Student: What surface does the binder cover on this target, a DUF1963 domain-containing protein from the Terrabacteria group?

The target is MGNINEKMEKFRRAAFEPVTEDRDGGLTASKFSGKPWLGEGENWPVCGICGKEMQLFVQLNLDQLPQELNNQFGSGLLQMFYCTNGEQECEVEAEAFYPFAKSTLLRVVNPAAGKAAANIKIPSPAVIPDYFPAKVITGWLQKEDYPNPEETQSLGLELAEDEWNELADSDFPLGGDKLAGWPSWVQGIEYPDCPVCKESMRLVFQVDSEDNLPYTFGDSGCGHITQCKNHPEVVAFGWACY

The starting minibinder is MSELRLEYLKEQLEIVEFYLEKRIKELEEEIKDYEENGGDKKEFRDFLYMTKKRIEKFASMREKYLKQIEKN

A model of the two together, with the target as the first chain:
Amino acid sequence: MGNINEKMEKFRRAAFEPVTEDRDGGLTASKFSGKPWLGEGENWPVCGICGKEMQLFVQLNLDQLPQELNNQFGSGLLQMFYCTNGEQECEVEAEAFYPFAKSTLLRVVNPAAGKAAANIKIPSPAVIPDYFPAKVITGWLQKEDYPNPEETQSLGLELAEDEWNELADSDFPLGGDKLAGWPSWVQGIEYPDCPVCKESMRLVFQVDSEDNLPYTFGDSGCGHITQCKNHPEVVAFGWACY
Amino acid sequence: MSELRLEYLKEQLEIVEFYLEKRIKELEEEIKDYEENGGDKKEFRDFLYMTKKRIEKFASMREKYLKQIEKN
């Protein structure tokens, strides 16, 4: 961030890289894959296309996020379930690259409001033959992040040609799996609108292809979990590829 | 890692290496064309940005696939 550091300072955001261990954590831990927290009597979430159990991709314990985020995402467990059934091509049929697809479930659950289901078990290989190895998130590494040139201009900063080129050649926005910061957009700016209040939803978590999850979104794509500022229970996931 | 997962990774590696070669060639050809024949400045700038980002991403994915394959 060379000659434009002063101009970009107002756009600086903290972003957090997950620190992981190759194991499942507790039911309320932040994690990739593994066992989700499920409420008493709740069945494992199923795909709206094929009816089979979906993989837990991400669970974030919103009560345990870095203090620098000032609890902006609220409380509870944010969960992302995603259907990986290749035989039915549910991802394509549901258009799971768009938010609110029937082959996904994005939600916030509150473990303090009830008891966990007894004996939560990962679906058998007969149902999900390639259930991903679990990684528990044990901490967060803070990084500084900045938006790409297109988003910077959409936010009202006029860029001279050399300033545009300097941002375009930078490592920002940060790639890989990350909490907060600025989205690394693949096909341009794609914030969903909240279906309740119609306000643009904000980035919570970036899920990149083949980072902590052994999953590729299309042709090396990148996905984004977003949340409504006014309705913290309204969360979405979408992705784009090259 | 399962045998199916390993085969998938090898197939993805081949696909990514193909797209890398294709995008690098496309970048070189379009730069040469712009230098020789000119064109719309903004359109060329946007092309450079998007194509370089694609190359960077495919290169990163190539390394990820290779690393996963080497673990087995």
């Amino acid at each position: 961030m060379g000659n434009i550091n002063e101009k970009m300072e107002k756009f600086r955001r903290a972003a957090f890289e997950p620190v992981t261990e190759d194991r499942d954590g507790g039911l309320t831990a932040s994690k990739f894959s593994g066992k989700p927290w499920l409420g008493e009597g709740e069945n494992w979430p199923v795909c709206g296309i094929c009816g089979k159990e979906m993989q837990l991709f991400v669970q974030l314990n919103l009560d345990q996020l870095p203090q620098e985020l000032n609890n902006q995402f609220g409380s509870g467990l944010l969960q992302m379930f995603y259907c990986t059934n290749g035989e039915q091509e549910c991802e394509v049929e549901a258009e799971a690259f768009y938010p609110f697809a029937k082959s996904t479930l994005l939600r916030v659950v509150n473990p303090a409001a009830g008891k966990a289901a007894a004996n939560i078990k990962i679906p058998s290989p007969a149902v999900i033959p390639d259930y991903f190895p679990a990684k528990v998130i044990t901490g967060w590494l803070q990084k500084e992040d900045y938006p790409n040139p297109e988003e910077t201009q959409s936010l009202g900063l006029e860029l001279a040609e050399d300033e545009w080129n300097e941002l375009a050649d930078s490592d920002f926005p940060l790639g890989g799996d990350k909490l907060a910061g600025w989205p690394s957009w693949v096909q341009g700016i794609e914030y969903p609108d909240c279906p309740v209040c119609k306000e643009s939803m904000r980035l919570v978590f970036q899920v990149d292809s083949e980072d902590n999850l052994p999953y590729t979104f299309g042709d090396s794509g990148c996905g984004h979990i977003t949340q409504c500022k006014n309705h913290p229970e309204v969360v979405a996931f979408g992705w784009a590829c090259y | 890692m399962s045998e199916l997962r390993l085969e998938y990774l090898k197939e993805q590696l081949e696909i990514v290496e193909f797209y890398l070669e294709k995008r690098i060639k496309e970048l070189e050809e379009e730069i040469k064309d712009y230098e020789e024949n000119g064109g719309d400045k903004k359109e060329f700038r946007d092309f450079l940005y998007m194509t370089k980002k694609r190359i960077e991403k495919f290169a990163s994915m190539r390394e990820k696939y290779l690393k996963q394959i080497e673990k087995n």

Tutor: It covers a surface made mostly of loops, with some helix, where acidic residues such as E161, D208 and E210 mix with the rings of W164 and Y242. The binder's second helix supplies most of the starting contacts. All structures and binding outcomes here come from computation, and none is measured. Each design is compared with the reference, the best one so far.

Student: What does R5Y do in the binder's first helix?

Tutor: It is predicted to be harmful. R5 forms a salt bridge with the target's E210 and rests against P214. Tyrosine cannot supply that positive charge, which may be why this design has no reliable placement on the target.

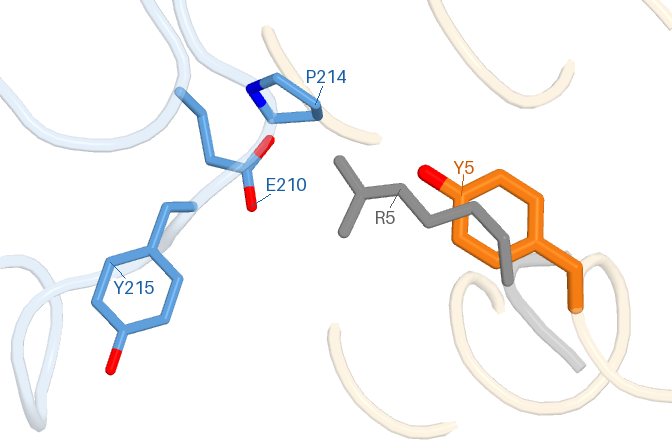
R5Y overlaid on the earlier pose near E210, P214 and Y215, with the old side chain gray, the new one orange and target residues blue. The close-ups each come from a single predicted structure, whose polar contacts are dashed; the text counts only contacts that most of the models share.

Student: And R45V, in the second helix?

Tutor: Predicted binding is about the same. R45 lies against the target's W164, while the shorter valine makes no lasting contact. The binder also sits differently, so this says little about valine in the original arrangement. The reference stays.

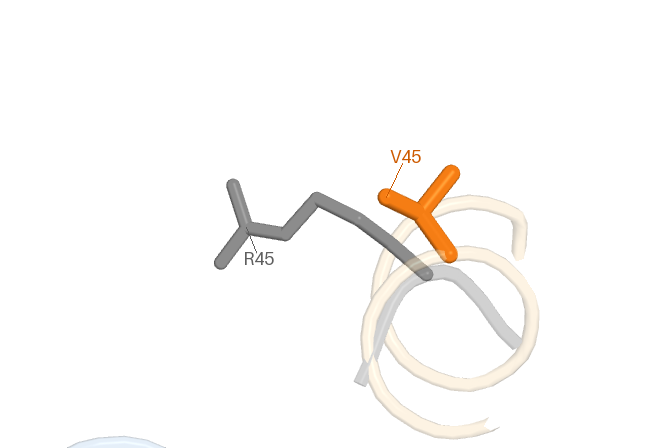
R45V, with the old binder overlaid on the new pose and no target residue close enough to draw.

Student: What about reversing a charge on that helix with E43K?

Tutor: The replacement is predicted to be harmless, but is not kept. Neither side chain engages the target consistently. Elsewhere, the binder's Y49 gains a hydrogen bond to the target's N148, without evident benefit.

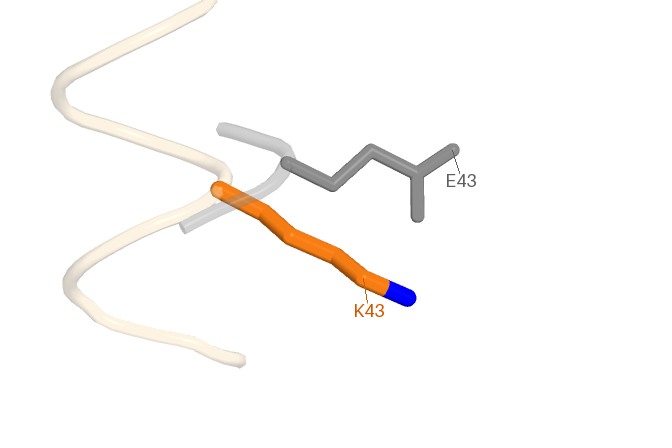
E43K, with no target residue close enough to draw.

Student: How does Y49F+M61R fare, both in the second helix?

Tutor: Predicted affinity is lower. Y49 rests on the target's P149 and A168, and M61 on S209, E210 and S220; afterward, the binder's position is uncertain. Losing a hydroxyl or forcing a charged group into methionine's place could each be responsible.

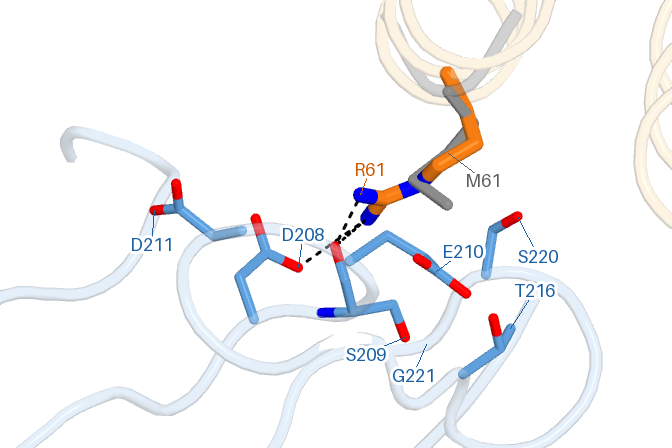
M61R among the target's D208, S209, E210, D211, T216 and S220.

Student: And R5Y+F58L?

Tutor: This pair is computed to be unfavorable, and no dependable pose emerges. R5 reaches the target's E210 and P214, while F58, in the second helix, lies against S220 and Y242. Leucine removes an aromatic face, but R5Y is already unfavorable alone, so the effect of F58L remains unknown.

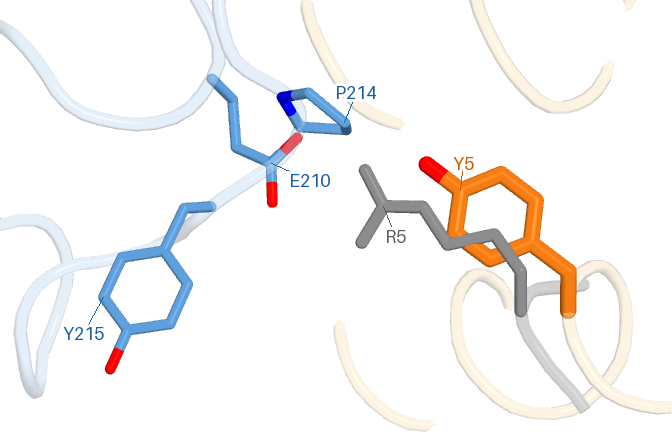
R5Y overlaid on the earlier pose beside E210, P214 and Y215.

Student: What happens with Y19N in the first helix?

Tutor: Predicted binding is much stronger, and this design becomes the reference. Y19 has no persistent target contact, and N19 only grazes the target's D219. A small polar amide may suit that acidic loop better than a bulky ring, though so light a contact does not explain so large a gain.

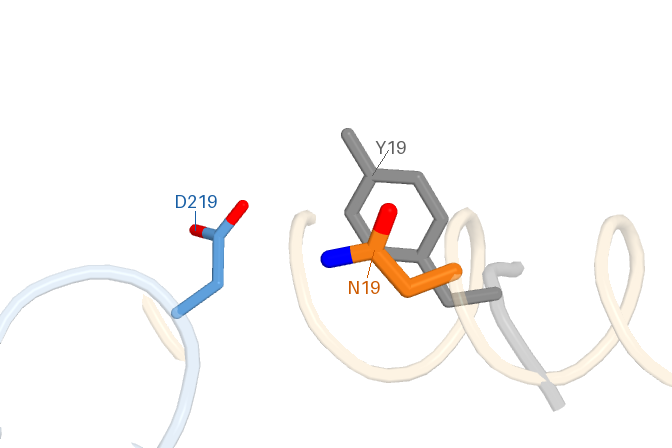
Y19N beside the target's D219.

Student: What if I15R+K57F is added, one replacement in each helix?

Tutor: That is predicted to be severely damaging. I15 just brushes the target's D219, whereas K57 forms a salt bridge with D208 and lies along S220 and Y242. The new design has no trustworthy placement. Losing the lysine's charge is a plausible cause, but I15R could contribute.

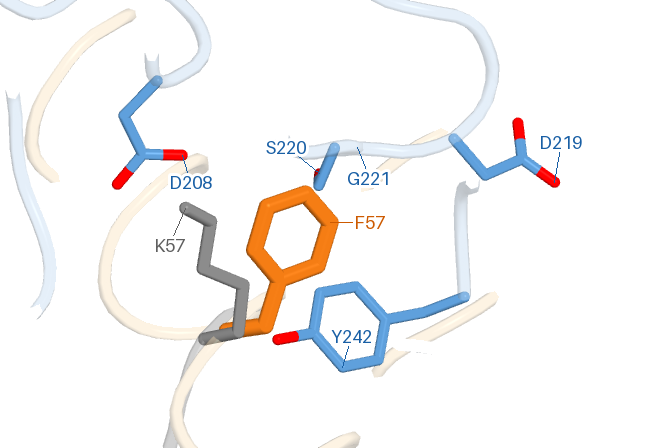
K57F overlaid on the earlier pose near D208, D219, S220 and Y242.

Student: And K57G alone?

Tutor: Predicted affinity is far lower. Glycine loses the salt bridge to the target's D208, keeps only faint contact with S220 and Y242, and tends to destabilize helices. The binder's K64 picks up D208, and its K53 shifts a hydrogen bond from the backbone of S170 to that of W185. Apparently neither makes up for the missing lysine.

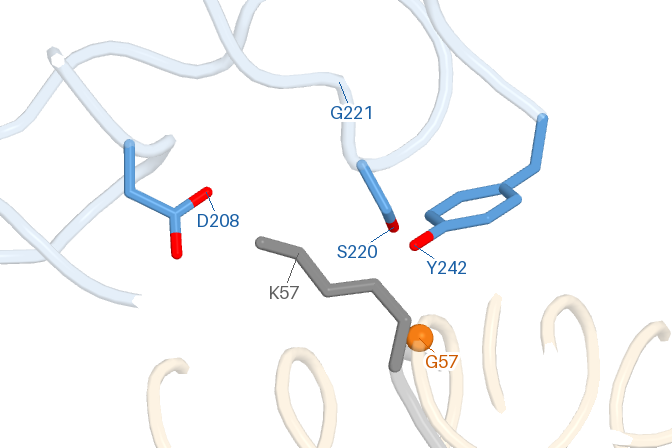
K57G near the target's D208, S220, G221 and Y242.

Student: How about R45F+Q68Y, both on the second helix?

Tutor: The combination is computed to be highly unfavorable. In the reference, R45 leans on the target's W164 and Q68 hydrogen-bonds to E210. With stiff rings replacing these flexible polar chains, the binder finds no well-defined position. Poor fit is possible at either site, and the effects cannot be separated.

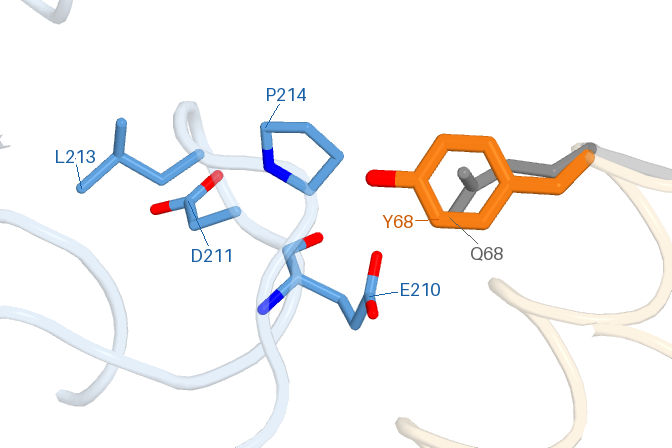
Q68Y overlaid on the earlier pose near E210, D211, L213 and P214.

Student: What does Y49D do?

Tutor: It is predicted to be very harmful. Y49 now covers the target's P149, W164 and A168, and with aspartate there is no convincing pose. A short, charged side chain probably cannot cover this nonpolar patch, and it brings negative charge toward an already acidic surface.

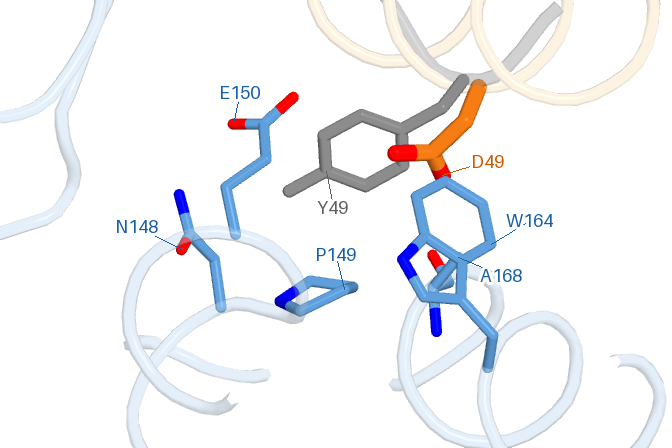
Y49D overlaid on the earlier pose among N148, P149, E150, W164 and A168.

Student: And R54A, in the second helix?

Tutor: This is predicted to be advantageous, so it joins Y19N in the reference. Alanine keeps arginine's contact with the target's Y242, and the binder's N19 gains a hydrogen bond to D219. Trimming the long side chain may let the helices settle more comfortably, and alanine also suits a helix well.

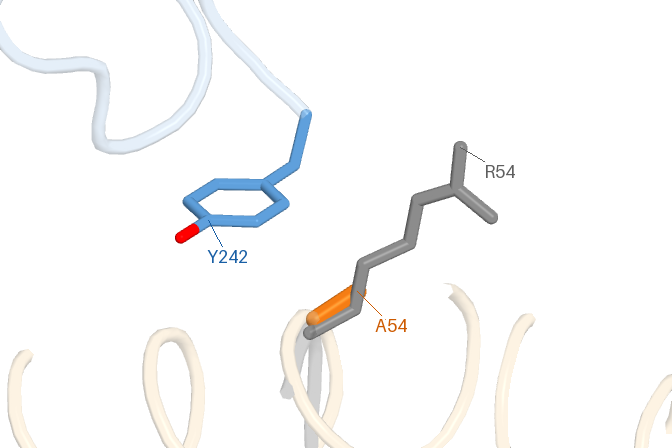
R54A beside the target's Y242.

Student: What about F44H on the same helix?

Tutor: It is predicted to be tolerated, leaving the reference as it is. Neither ring stays in contact with the target, which may explain why a more polar one matters little.

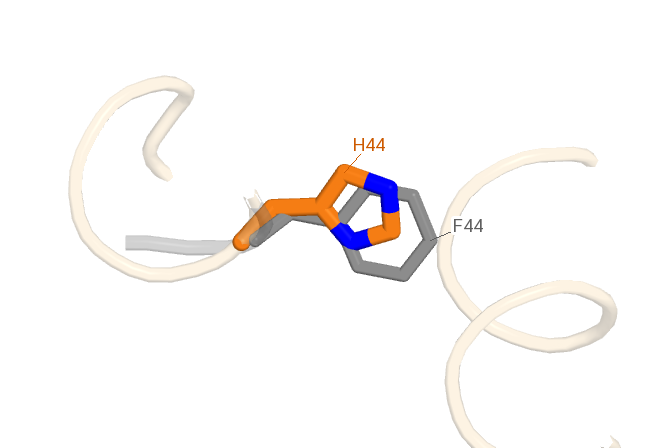
F44H, with no target residue close enough to draw.

Student: How does R23P+Q68E turn out?

Tutor: Predicted binding is weaker. R23, in the first helix, hydrogen-bonds to the backbone of the target's Y242; proline loses that contact and may distort the helix. Meanwhile, Q68's hydrogen bond to E210 gives way to two negative charges close together. Either change could account for the decline.

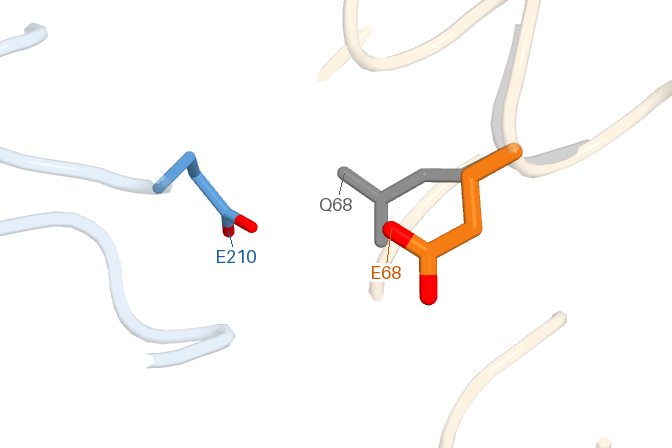
Q68E beside the target's E210.

Student: And R5K?

Tutor: Predicted affinity is essentially unchanged, and arginine stays. In this reference, R5 touches the target's Y131, pairs with E210 and hydrogen-bonds to the backbone of P214. Lysine holds none of these. The binder's Y8 and Y65 gain hydrogen bonds to E210, while Q68 loses its own. Given the earlier tyrosine result, a flexible, positive side chain may matter more here than a particular salt bridge.

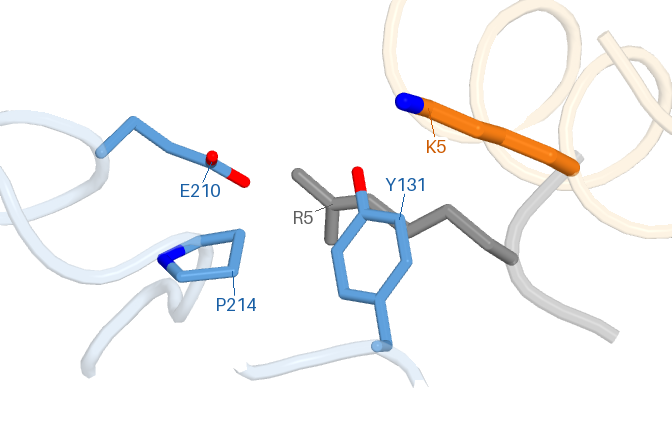
R5K near the target's Y131, E210 and P214.

Student: What does K57Y do?

Tutor: It is predicted to be strongly damaging. K57's contacts with the target's D208, S220 and Y242 disappear, and the binder adopts another pose, with Y57 against P99 and P192. Since both glycine and tyrosine fare badly, this spot seems to need lysine's combination of reach and positive charge.

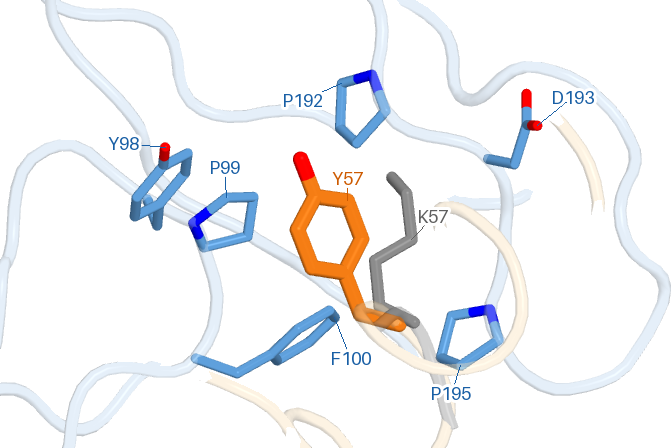
K57Y near Y98, P99, F100 and P192, with the old binder overlaid on the new pose.

Student: And Y65H, late in the second helix?

Tutor: This replacement is computed to be neutral and is not carried forward. Histidine still lies against the target's E210 but loses tyrosine's hydrogen bond to T216, and the binder's Q68 lets go of E210. Those bonds appear dispensable here.

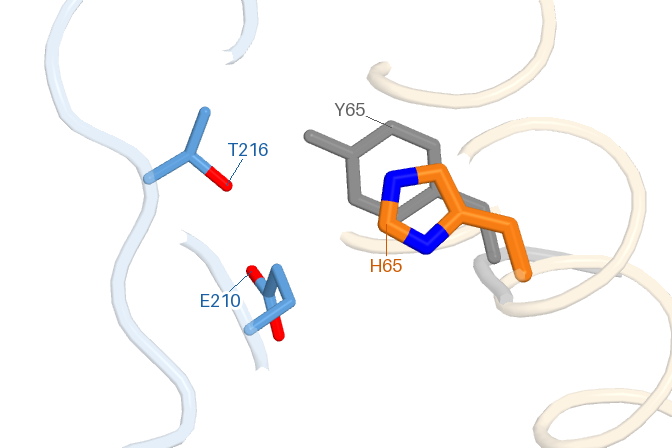
Y65H near the target's E210 and T216.

Student: What about M50Q+E56K, in the middle of that helix?

Tutor: The pair is predicted to be helpful and becomes the reference. Q50, like M50, only skims the target's V186. E56 has no regular partner, but K56 forms a salt bridge with D171. The binder's K53 also gains hydrogen bonds to the backbones of W185 and V186, and Y8 takes up a bond to E210 as Q68 drops one. The charge reversal is an appealing explanation, though neither replacement is assessed alone.

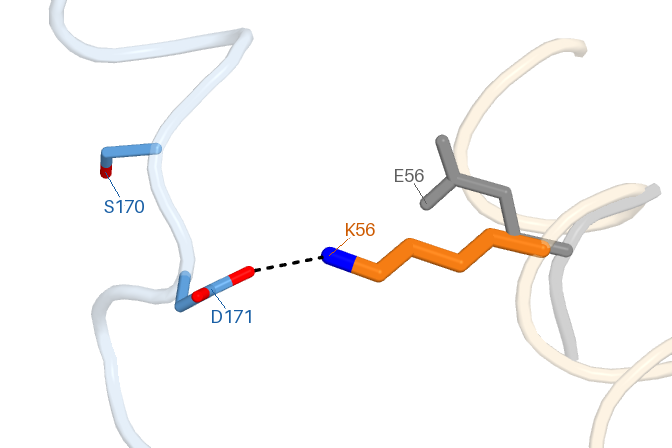
E56K near the target's S170 and D171.

Student: Which design is best overall?

Tutor: The one carrying Y19N+M50Q+R54A+E56K. Its predicted binding is far stronger than that of the starting design, and its interface is modelled with confidence.

Its sequence is MSELRLEYLKEQLEIVEFNLEKRIKELEEEIKDYEENGGDKKEFRDFLYQTKKAIKKFASMREKYLKQIEKN

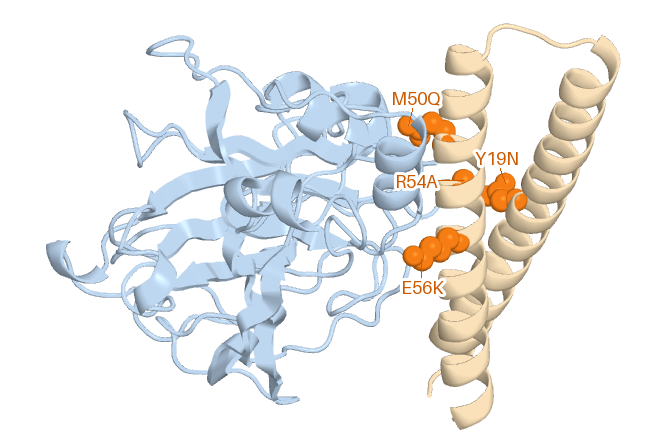
The final complex, with the target pale blue, the binder pale orange and side chains that differ from the start shown as orange spheres.

Student: So what does this target want from a binder?

Tutor: The predictions favor a helix that offers positive charges to the target's acidic residues and covers the nonpolar patches between them. The clearest cases are the binder's K57, reaching D208 alongside S220 and Y242, and Y49, spreading its ring over P149, W164 and A168. K41 and K56 add salt bridges to E161 and D171, and K53 bonds to the target's backbone. F58 and M61 cover the loop surface around S220, with Y8, K64 and Y65 gathered at E210, although most of these roles rest on modelled contacts alone.

Smaller side chains are favored at two binder positions: asparagine at 19, facing D219, and alanine at 54, against Y242. Position 5 accepts arginine or lysine. The predictions argue against tyrosine there, aspartate at 49, and glycine or tyrosine at 57. More tentatively, because the evidence comes from paired replacements, they discourage proline at 23 and an acidic side chain facing the target's E210.